The starting design is an antibody Fv against a BolA-like protein from Basidiomycota. CDR-H1 and CDR-H2 lie across the target's β-sheet, while CDR-H3 and VL meet the neighbouring helical region. Every structure and binding outcome here is computed, not measured.

Target: MAIDTTQLEAAIRNAIPVAHLEIEDQSSGCGESYAIILVSPAFEGKNTLARHRMVNEMLKNEIAQMHAFSQVCLYLP

Starting design: VH: QVQLVQSGAEVKKPGSSVKVSCKASGYNFRVSYIHWVRQAPGQGLEWMGEIVAFYDYTDYNQRFKGRVTITADESTSTAYMELSSLRSEDTAVYYCARLEYTKDTYEEIWGQGTLVTVSS VL: DIVMTQTPLSLSVTPGQPASISCRSSQSLEDDYGYNYLHWYLQKPGQSPQLLIYEASNLASGVPDRFSGSGSGTDFTLKISRVEAEDVGVYYCMQVREFPYTFGQGTKLEIK

Predicted starting complex, target first:
Amino acid sequence: MAIDTTQLEAAIRNAIPVAHLEIEDQSSGCGESYAIILVSPAFEGKNTLARHRMVNEMLKNEIAQMHAFSQVCLYLP
Amino acid sequence: QVQLVQSGAEVKKPGSSVKVSCKASGYNFRVSYIHWVRQAPGQGLEWMGEIVAFYDYTDYNQRFKGRVTITADESTSTAYMELSSLRSEDTAVYYCARLEYTKDTYEEIWGQGTLVTVSS
Amino acid sequence: DIVMTQTPLSLSVTPGQPASISCRSSQSLEDDYGYNYLHWYLQKPGQSPQLLIYEASNLASGVPDRFSGSGSGTDFTLKISRVEAEDVGVYYCMQVREFPYTFGQGTKLEIK
């Protein structure tokens, strides 16, 4: 089952405080591949890999429906 | 296939600046980390800093902060590293590397390196 | 800064024999979930560094399975089960636990 951008955005916003979020469907609208930029205060004090693991865990069901997923996770004070 | 192509070798005088470019071939320039690493002749590797094109987010090794500026141009998928107030000890090969965090994997692609020689 | 110390600094190995390289960090590289933020690289003569092992034990894409990584916390080991001529170069460990990221001083591998 493919996941659309609206479903993905809702999943992210329900799981973590969002300061900024960009979602790009890299499969021409087919919902199979996504890239995100996520800025969250919840990333404070975590290194880059810890942030990526946090996102992978909170979105594990959504990511399982994709062929590809890329992320950049930032804390901006 | 993703590739990073760096600008050519440079010879510089002490006190001048150098700007090395790193052109990425690929679709995920905004959603990737570009790191800069240098290697003096016969020496090990030294991390200089990183950039994410979004917000020009940068983080620098404190040793270089104040002399190094890392920038990115999304329209050309090119990252730049500028090092100012050059000294002879800045003679090194400068590498860019693209880091990508995907589903359960981690990938790195390195540029070919750019030799910068600082001589009086 | 986290200091990374490699041993040995130089290694001379007969082809087909195993090799082992140690990397020690001045602080733990392990997070609360048990993940270790340590990468291994090979820089072959005249080439850019290439990733061999990420996060202590994960083999990077395209890397032969005669390479393996182990360890946790502050002590890490890269092993080559059977050294081949193409394995010559300098091996580096790198911590990515905290900024600034830092490398070990390198281990030069040569064929006897």
């Amino acid at each position: 089952m493919a996941i659309d951008t609206t479903q993905l955005e809702a999943a992210i916003r329900n799981a973590i405080p969002v300061a900024h979020l960009e979602i790009e469907d890299q499969s021409s609208g087919c919902g199979e591949s996504y890239a995100i930029i996520l800025v969250s205060p919840a990333f404070e004090g975590k290194n880059t890999l810890a942030r990526h693991r946090m996102v992978n865990e909170m979105l594990k069901n959504e990511i399982a429906q994709m062929h590809a997923f890329s992320q950049v996770c930032l804390y901006l004070p | 296939q993703v590739q990073l192509v760096q600008s050519g070798a440079e010879v510089k005088k002490p006190g001048s600046s150098v700007k090395v470019s790193c052109k990425a071939s690929g679709y995920n320039f905004r959603v990737s980390y570009i790191h800069w690493v240098r290697q003096a002749p016969g020496q090990g590797l030294e991390w200089m800093g990183e950039i994410v094109a979004f917000y020009d987010y940068t983080d620098y090794n404190q040793r270089f902060k104040g002399r190094v500026t890392i920038t990115a141009d999304e329209s050309t998928s090119t990252a730049y590293m500028e090092l100012s107030s050059l000294r002879s000890e800045d003679t090194a090969v400068y590498y860019c590397a693209r880091l990508e965090y995907t589903k359960d994997t981690y990938e790195e692609i390195w540029g070919q390196g750019t030799l910068v020689t600082v001589s009086s | 800064d986290i200091v990374m110390t490699q041993t040995p600094l130089s290694l001379s190995v007969t082809p087909g024999q195993p090799a082992s390289i140690s990397c020690r960090s001045s602080q733990s590289l392990e997070d609360d979930y048990g993940y270790n933020y340590l990468h291994w690289y090979l820089q072959k003569p005249g080439q850019s560094p290439q990733l061999l092992i990420y996060e202590a034990s994960n083999l990077a894409s395209g890397v032969p399975d005669r390479f393996s990584g182990s360890g946790s916390g502050t002590d890490f080991t890269l092993k080559i089960s059977r050294v081949e001529a193409e394995d010559v170069g300098v091996y580096y460990c790198m911590q990515v636990r905290e900024f600034p990221y830092t490398f070990g001083q390198g281990t030069k591998l040569e064929i006897k």

Numbering runs sequentially along each chain. Binder residues are marked VH or VL, and unmarked residues are the target's. Each variant is built on the reference, the best design so far.

The first variant combines VH N28H and V52M. VH Asn28 grazes Gln26, and VH Val52 rests on Val72. The predicted effect on binding is detrimental. The histidine finds no steady partner, while the methionine adds Leu74. Its bulk may displace neighbours, since VH Phe54 loses His20.

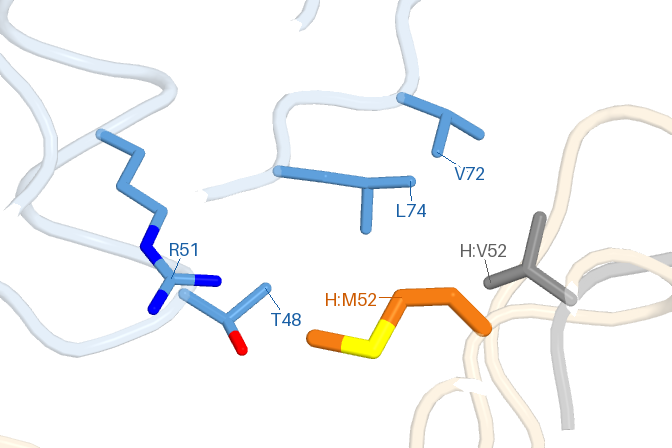
VH V52M near Val72 and Leu74, with the old side chain gray, the new one orange and target residues blue. In every panel, a dashed line is a polar contact in that particular model; the text follows the consensus of the predictions, so the two can differ.

Next come VH S32G, Y57F and Y101W. The serine brushes Val72, VH Tyr57 covers Leu74 and Leu76, and VH Tyr101 lies against Thr48, Leu49 and His52. Relative to the reference, this models as a roughly equivalent binder. Tryptophan keeps the same partners, phenylalanine trades Leu76 for Arg51 and Tyr75, and glycine loses contact, so gains and losses may cancel.

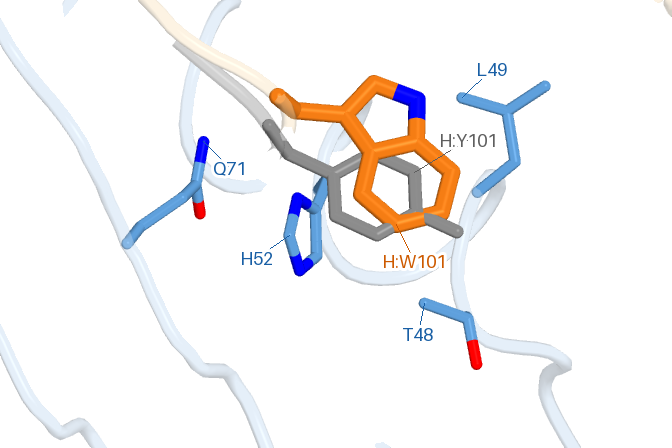
VH Y101W beside Thr48, Leu49 and His52.

VH N28S, Y55R and Y101H replace residues touching Gln26, Leu76 and the Thr48/Leu49/His52 patch, respectively. In the prediction, they render the binder much stickier, and this becomes the reference. The histidine hydrogen-bonds to His52, while the serine and arginine make only glancing contacts. VH Tyr106 gains Leu49, and VL Tyr37 bonds to Arg53. The Fv may sit better against the helix, though no substitution can be credited alone.

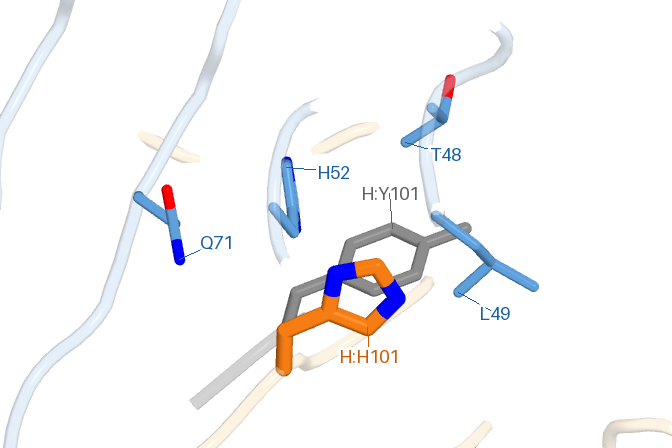
VH Y101H beside Thr48, Leu49 and His52.

Now take VH V31N and Y106I with VL H39W. VH Val31 nestles among Ala35 to Ile37 and Ser70 to Val72, VH Tyr106 leans on Leu49, and VL His39 grazes that leucine. Predicted binding drops sharply. Asparagine bonds to Glu24 but leaves the Val72 strand, and isoleucine loses Leu49, which tryptophan picks up. A polar amide probably suits the valine's largely nonpolar site poorly.

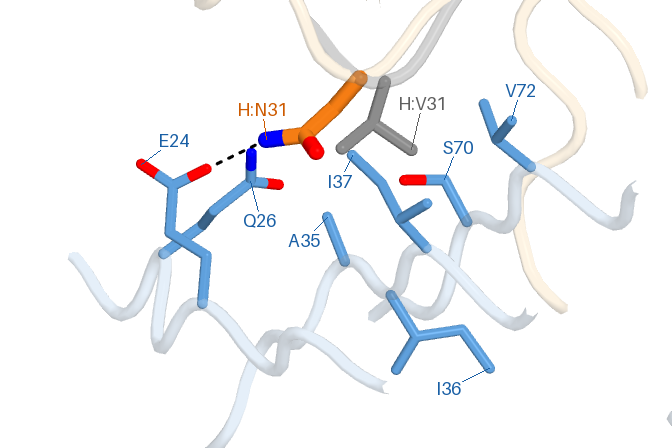
VH V31N among Glu24, Ala35, Ile37 and Val72.

VH Y57N and H101Y change the ring over Leu74 and Leu76 and the histidine bonded to His52. This variant is predicted to be the weaker binder. Tyrosine regains Thr48 and Leu49 without the hydrogen bond, and asparagine reaches only Leu74. Either loss could be responsible.

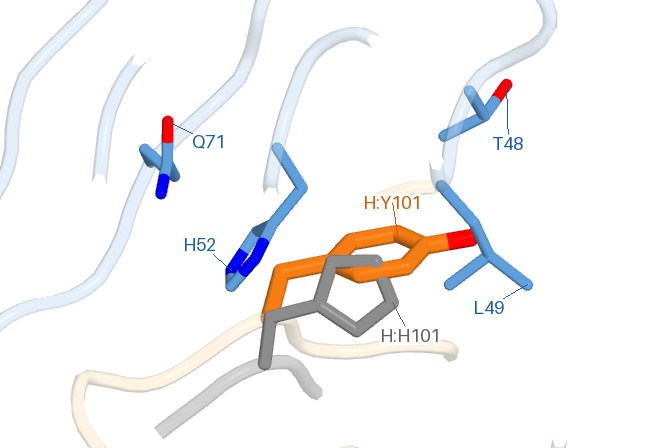
VH H101Y beside Thr48, Leu49 and His52.

VH S28H comes with VL E55K. The serine skims Glu24, Gln26 and Ala35, while the glutamate touches Leu49 and forms a salt bridge with Arg53. The pair is expected to make a far looser binder. The new histidine bonds to Gln26, but lysine makes no lasting contact and VH His101 leaves His52. Placing a positive charge opposite Arg53 is the likely problem.

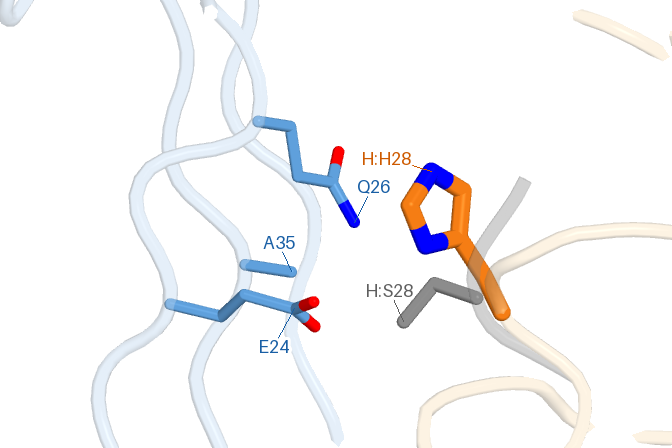
VH S28H near Glu24, Gln26 and Ala35.

VH V31L, F54M and Y57F alter the valine seated on the sheet, the phenylalanine on His20, Ile37 and Leu74, and the tyrosine on Leu74 and Leu76. The computed effect is strongly detrimental. Leucine retains only Ile37 and Val72, methionine holds only Ile37, and the new phenylalanine exchanges Leu76 for Tyr75. All are hydrophobic, which suggests that shape matters too.

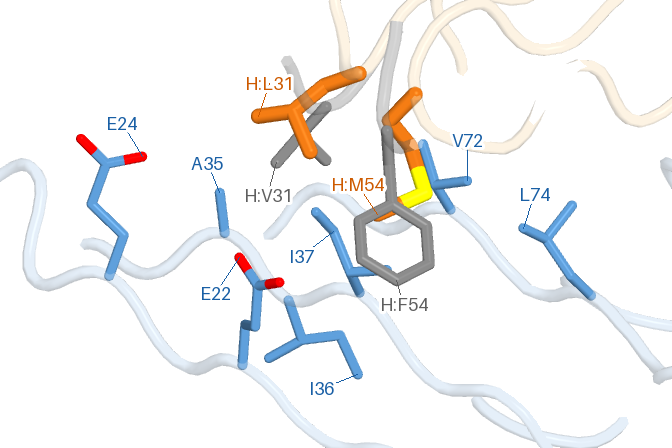
VH V31L and F54M near Ala35, Ile37, Val72 and Leu74.

VH Y57T, H101Y and T102D replace the tyrosine on Leu74 and Leu76, the histidine on His52, and a threonine grazing Phe69. The result is predicted to bind about as well as the reference. The Leu76 contact and histidine hydrogen bond go, but aspartate meets Ala68 and bonds to the Phe69 backbone, perhaps compensating.

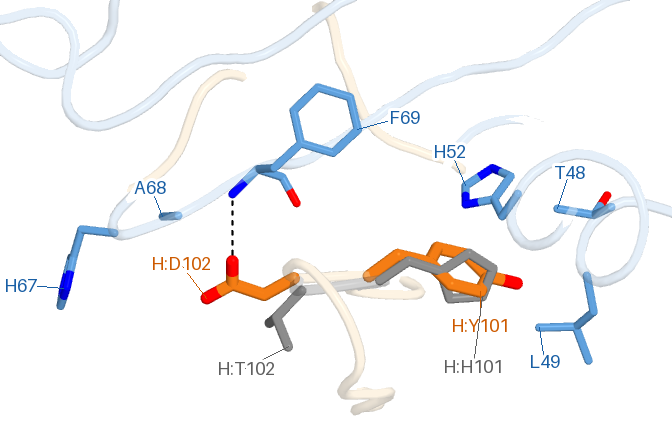
VH H101Y and T102D near Leu49, His52, Ala68 and Phe69.

Consider VH R30Y and K103G. The arginine pairs with Glu22 and touches Ile37, while the lysine reaches Ile63 and the Met66 backbone. The modelled binder becomes stickier and takes over as the reference. Tyrosine hydrogen-bonds to Glu22 and keeps Ile37, whereas glycine only skims Asn56 and Phe69. VH Phe54 gains Val39, and VH Glu100 settles onto Thr48 and Leu49, although VH His101 leaves His52. Glycine's flexibility may let CDR-H3 reseat.

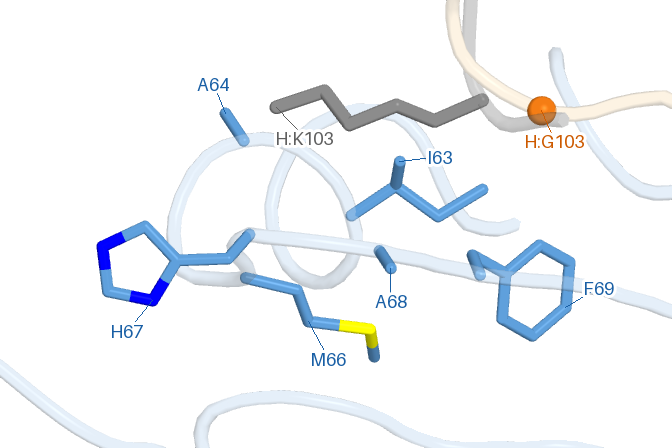
VH K103G near Ile63, Met66 and Phe69.

In VH D56Q with T102I, the original aspartate has no steady partner, and the threonine lightly touches His52, Asn56 and Phe69 to Gln71. Computed binding falls steeply. Isoleucine brushes just Ala68 and Phe69, and VH Glu100 comes off Thr48 and Leu49. A larger, nonpolar side chain may shift the loop.

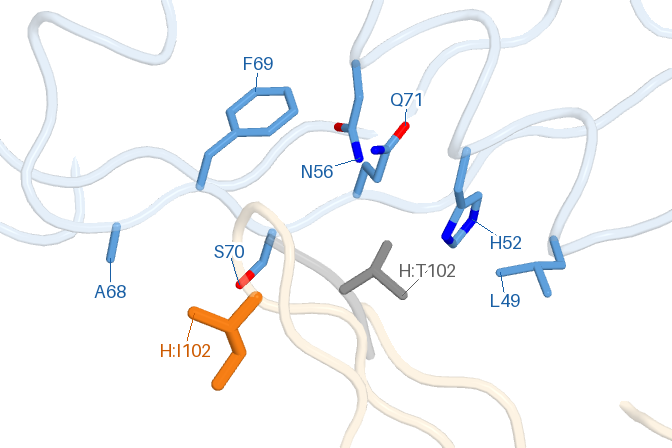
VH T102I among His52, Asn56, Ala68 and Phe69.

VH Y30R and VL R97Y replace the tyrosine on Glu22 and Ile37 and an arginine whose backbone bonds to Asn47. This variant is predicted to be neither stronger nor weaker. The Glu22 salt bridge returns, apparently a fair exchange, and the Asn47 bond survives, as a backbone bond often can.

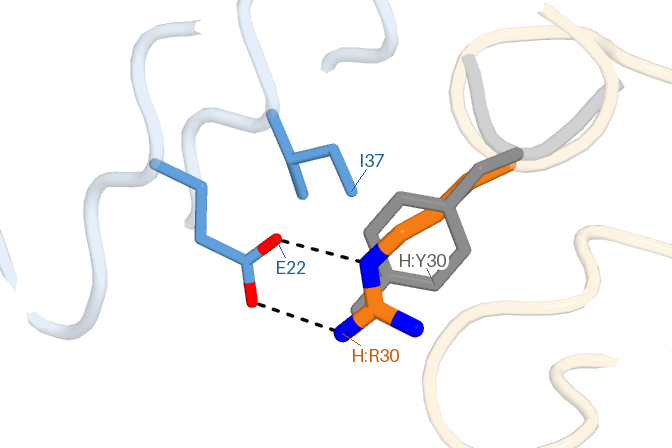
VH Y30R beside Glu22 and Ile37.

VH T102I and Y106I remove the threonine near His52 and Asn56 and the ring on Leu49. Together they are expected to loosen binding greatly. VH Ile102 meets Ala68, VH Ile106 has no stable contact, and VH Glu100 again loses Thr48 and Leu49. Uncovering Leu49 plausibly adds to the cost.

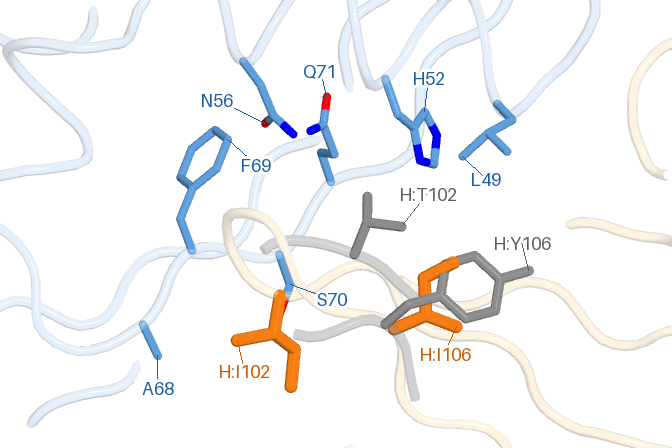
VH T102I and Y106I near Leu49, His52 and Ala68.

Pairing VH Y30R with T102I changes the tyrosine on Glu22 and Ile37 and that same lightly engaged threonine. The predicted effect is severely detrimental. Arginine restores the salt bridge, isoleucine meets Ala68, and VH Val31 loses Gln71 and Val72. Since VH Y30R is tolerated in another pairing, suspicion falls on VH T102I.

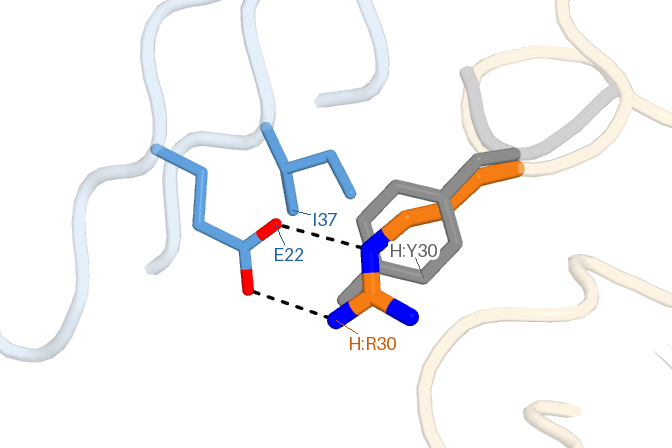
VH Y30R with Glu22 and Ile37.

VH V31S and VL V96K replace one valine lying on Ala35, Ile37, Gln71 and Val72 and another bonded through its backbone to Asn47. This models as a much poorer binder than the reference. Serine keeps only Ile37, lysine loses the bond and merely grazes Leu49, and VH Tyr106 leaves Leu49. Both halves of the interface seem to suffer.

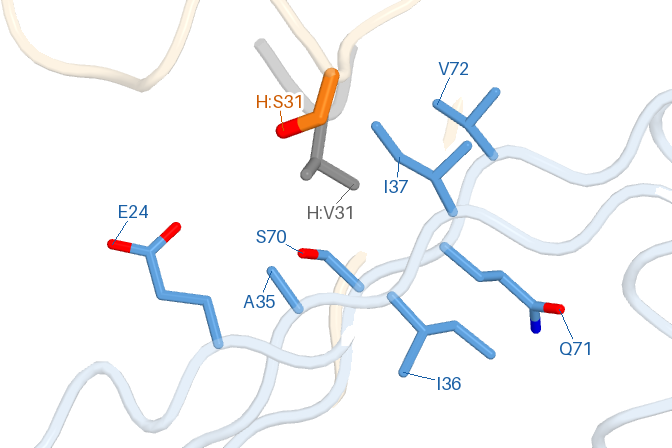
VH V31S among Ala35, Ile37, Gln71 and Val72.

Then there are VH Y33S and E100L. The tyrosine touches Thr48 and Val72 and bonds to His52 and the Cys73 backbone. The glutamate lies on Thr48 and Leu49, its backbone bonded to His52. The computed binder is far less sticky. Neither replacement holds a contact, and serine is probably too short to span helix and sheet.

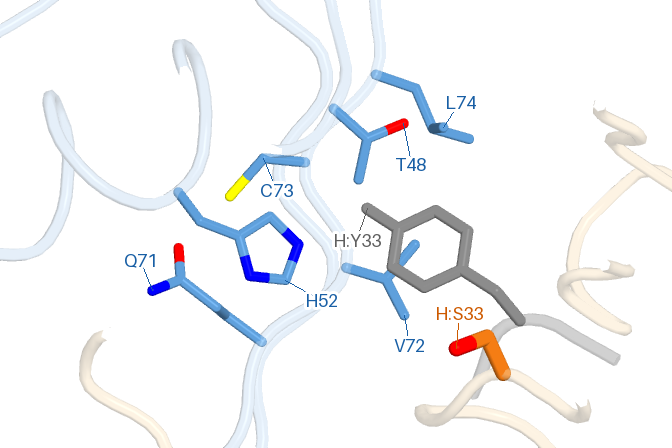
VH Y33S near Thr48, His52, Val72 and Cys73.

VH Y33N and VL V96T change that same tyrosine and the valine bonded to Asn47. Predicted binding goes down a long way. Threonine preserves the backbone bond, but asparagine scarcely reaches Thr48, and VH Val31 loses Gln71 and Val72. The missing ring is the likelier cause.

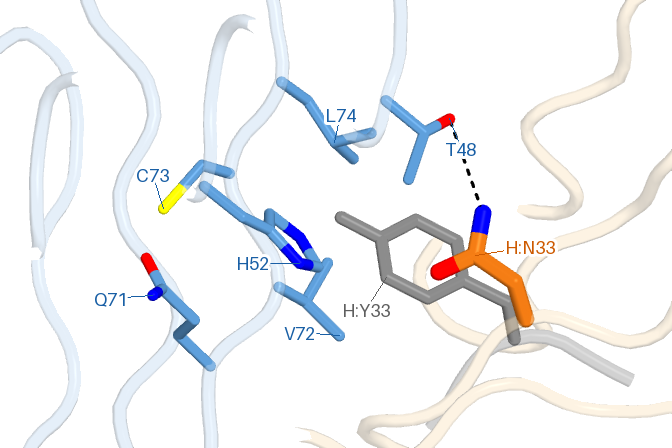
VH Y33N near Thr48, His52, Val72 and Cys73.

The best design overall carries VH N28S, R30Y, Y55R, Y101H and K103G, with VL unchanged. It is predicted to bind far better than the start, and its interface is modelled with confidence.

Final design: VH: QVQLVQSGAEVKKPGSSVKVSCKASGYSFYVSYIHWVRQAPGQGLEWMGEIVAFRDYTDYNQRFKGRVTITADESTSTAYMELSSLRSEDTAVYYCARLEHTGDTYEEIWGQGTLVTVSS VL: DIVMTQTPLSLSVTPGQPASISCRSSQSLEDDYGYNYLHWYLQKPGQSPQLLIYEASNLASGVPDRFSGSGSGTDFTLKISRVEAEDVGVYYCMQVREFPYTFGQGTKLEIK

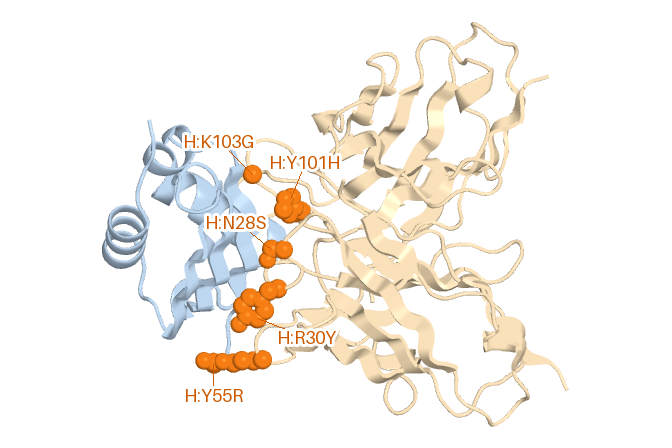
The final complex, with the target pale blue, the binder pale orange and the altered side chains as orange spheres.

On the target's sheet, the predictions favor a compact valine at VH 31 against Ala35, Ile37 and Val72, with aromatic rings at VH 54 and 57 covering Ile37, Leu74 and Leu76. Either tyrosine or arginine at VH 30 can engage Glu22. Tyrosine at VH 33 links the sheet to the helix, where the preferred designs cover Leu49 with VH Glu100, VH Tyr106 and VL Tyr37, offer Arg53 an acidic partner at VL 55, and hold Asn47 through the CDR-L3 backbone. They also keep a small polar residue at VH 102, followed in the best design by glycine.

The predictions argue against polar or bulkier residues at VH 31, short side chains at VH 33, isoleucine at VH 102 or 106, and positive charge at VL 55. Because the substitutions come in groups, these preferences are inferences, best supported where the pattern recurs, as at VH 31, 33 and 102.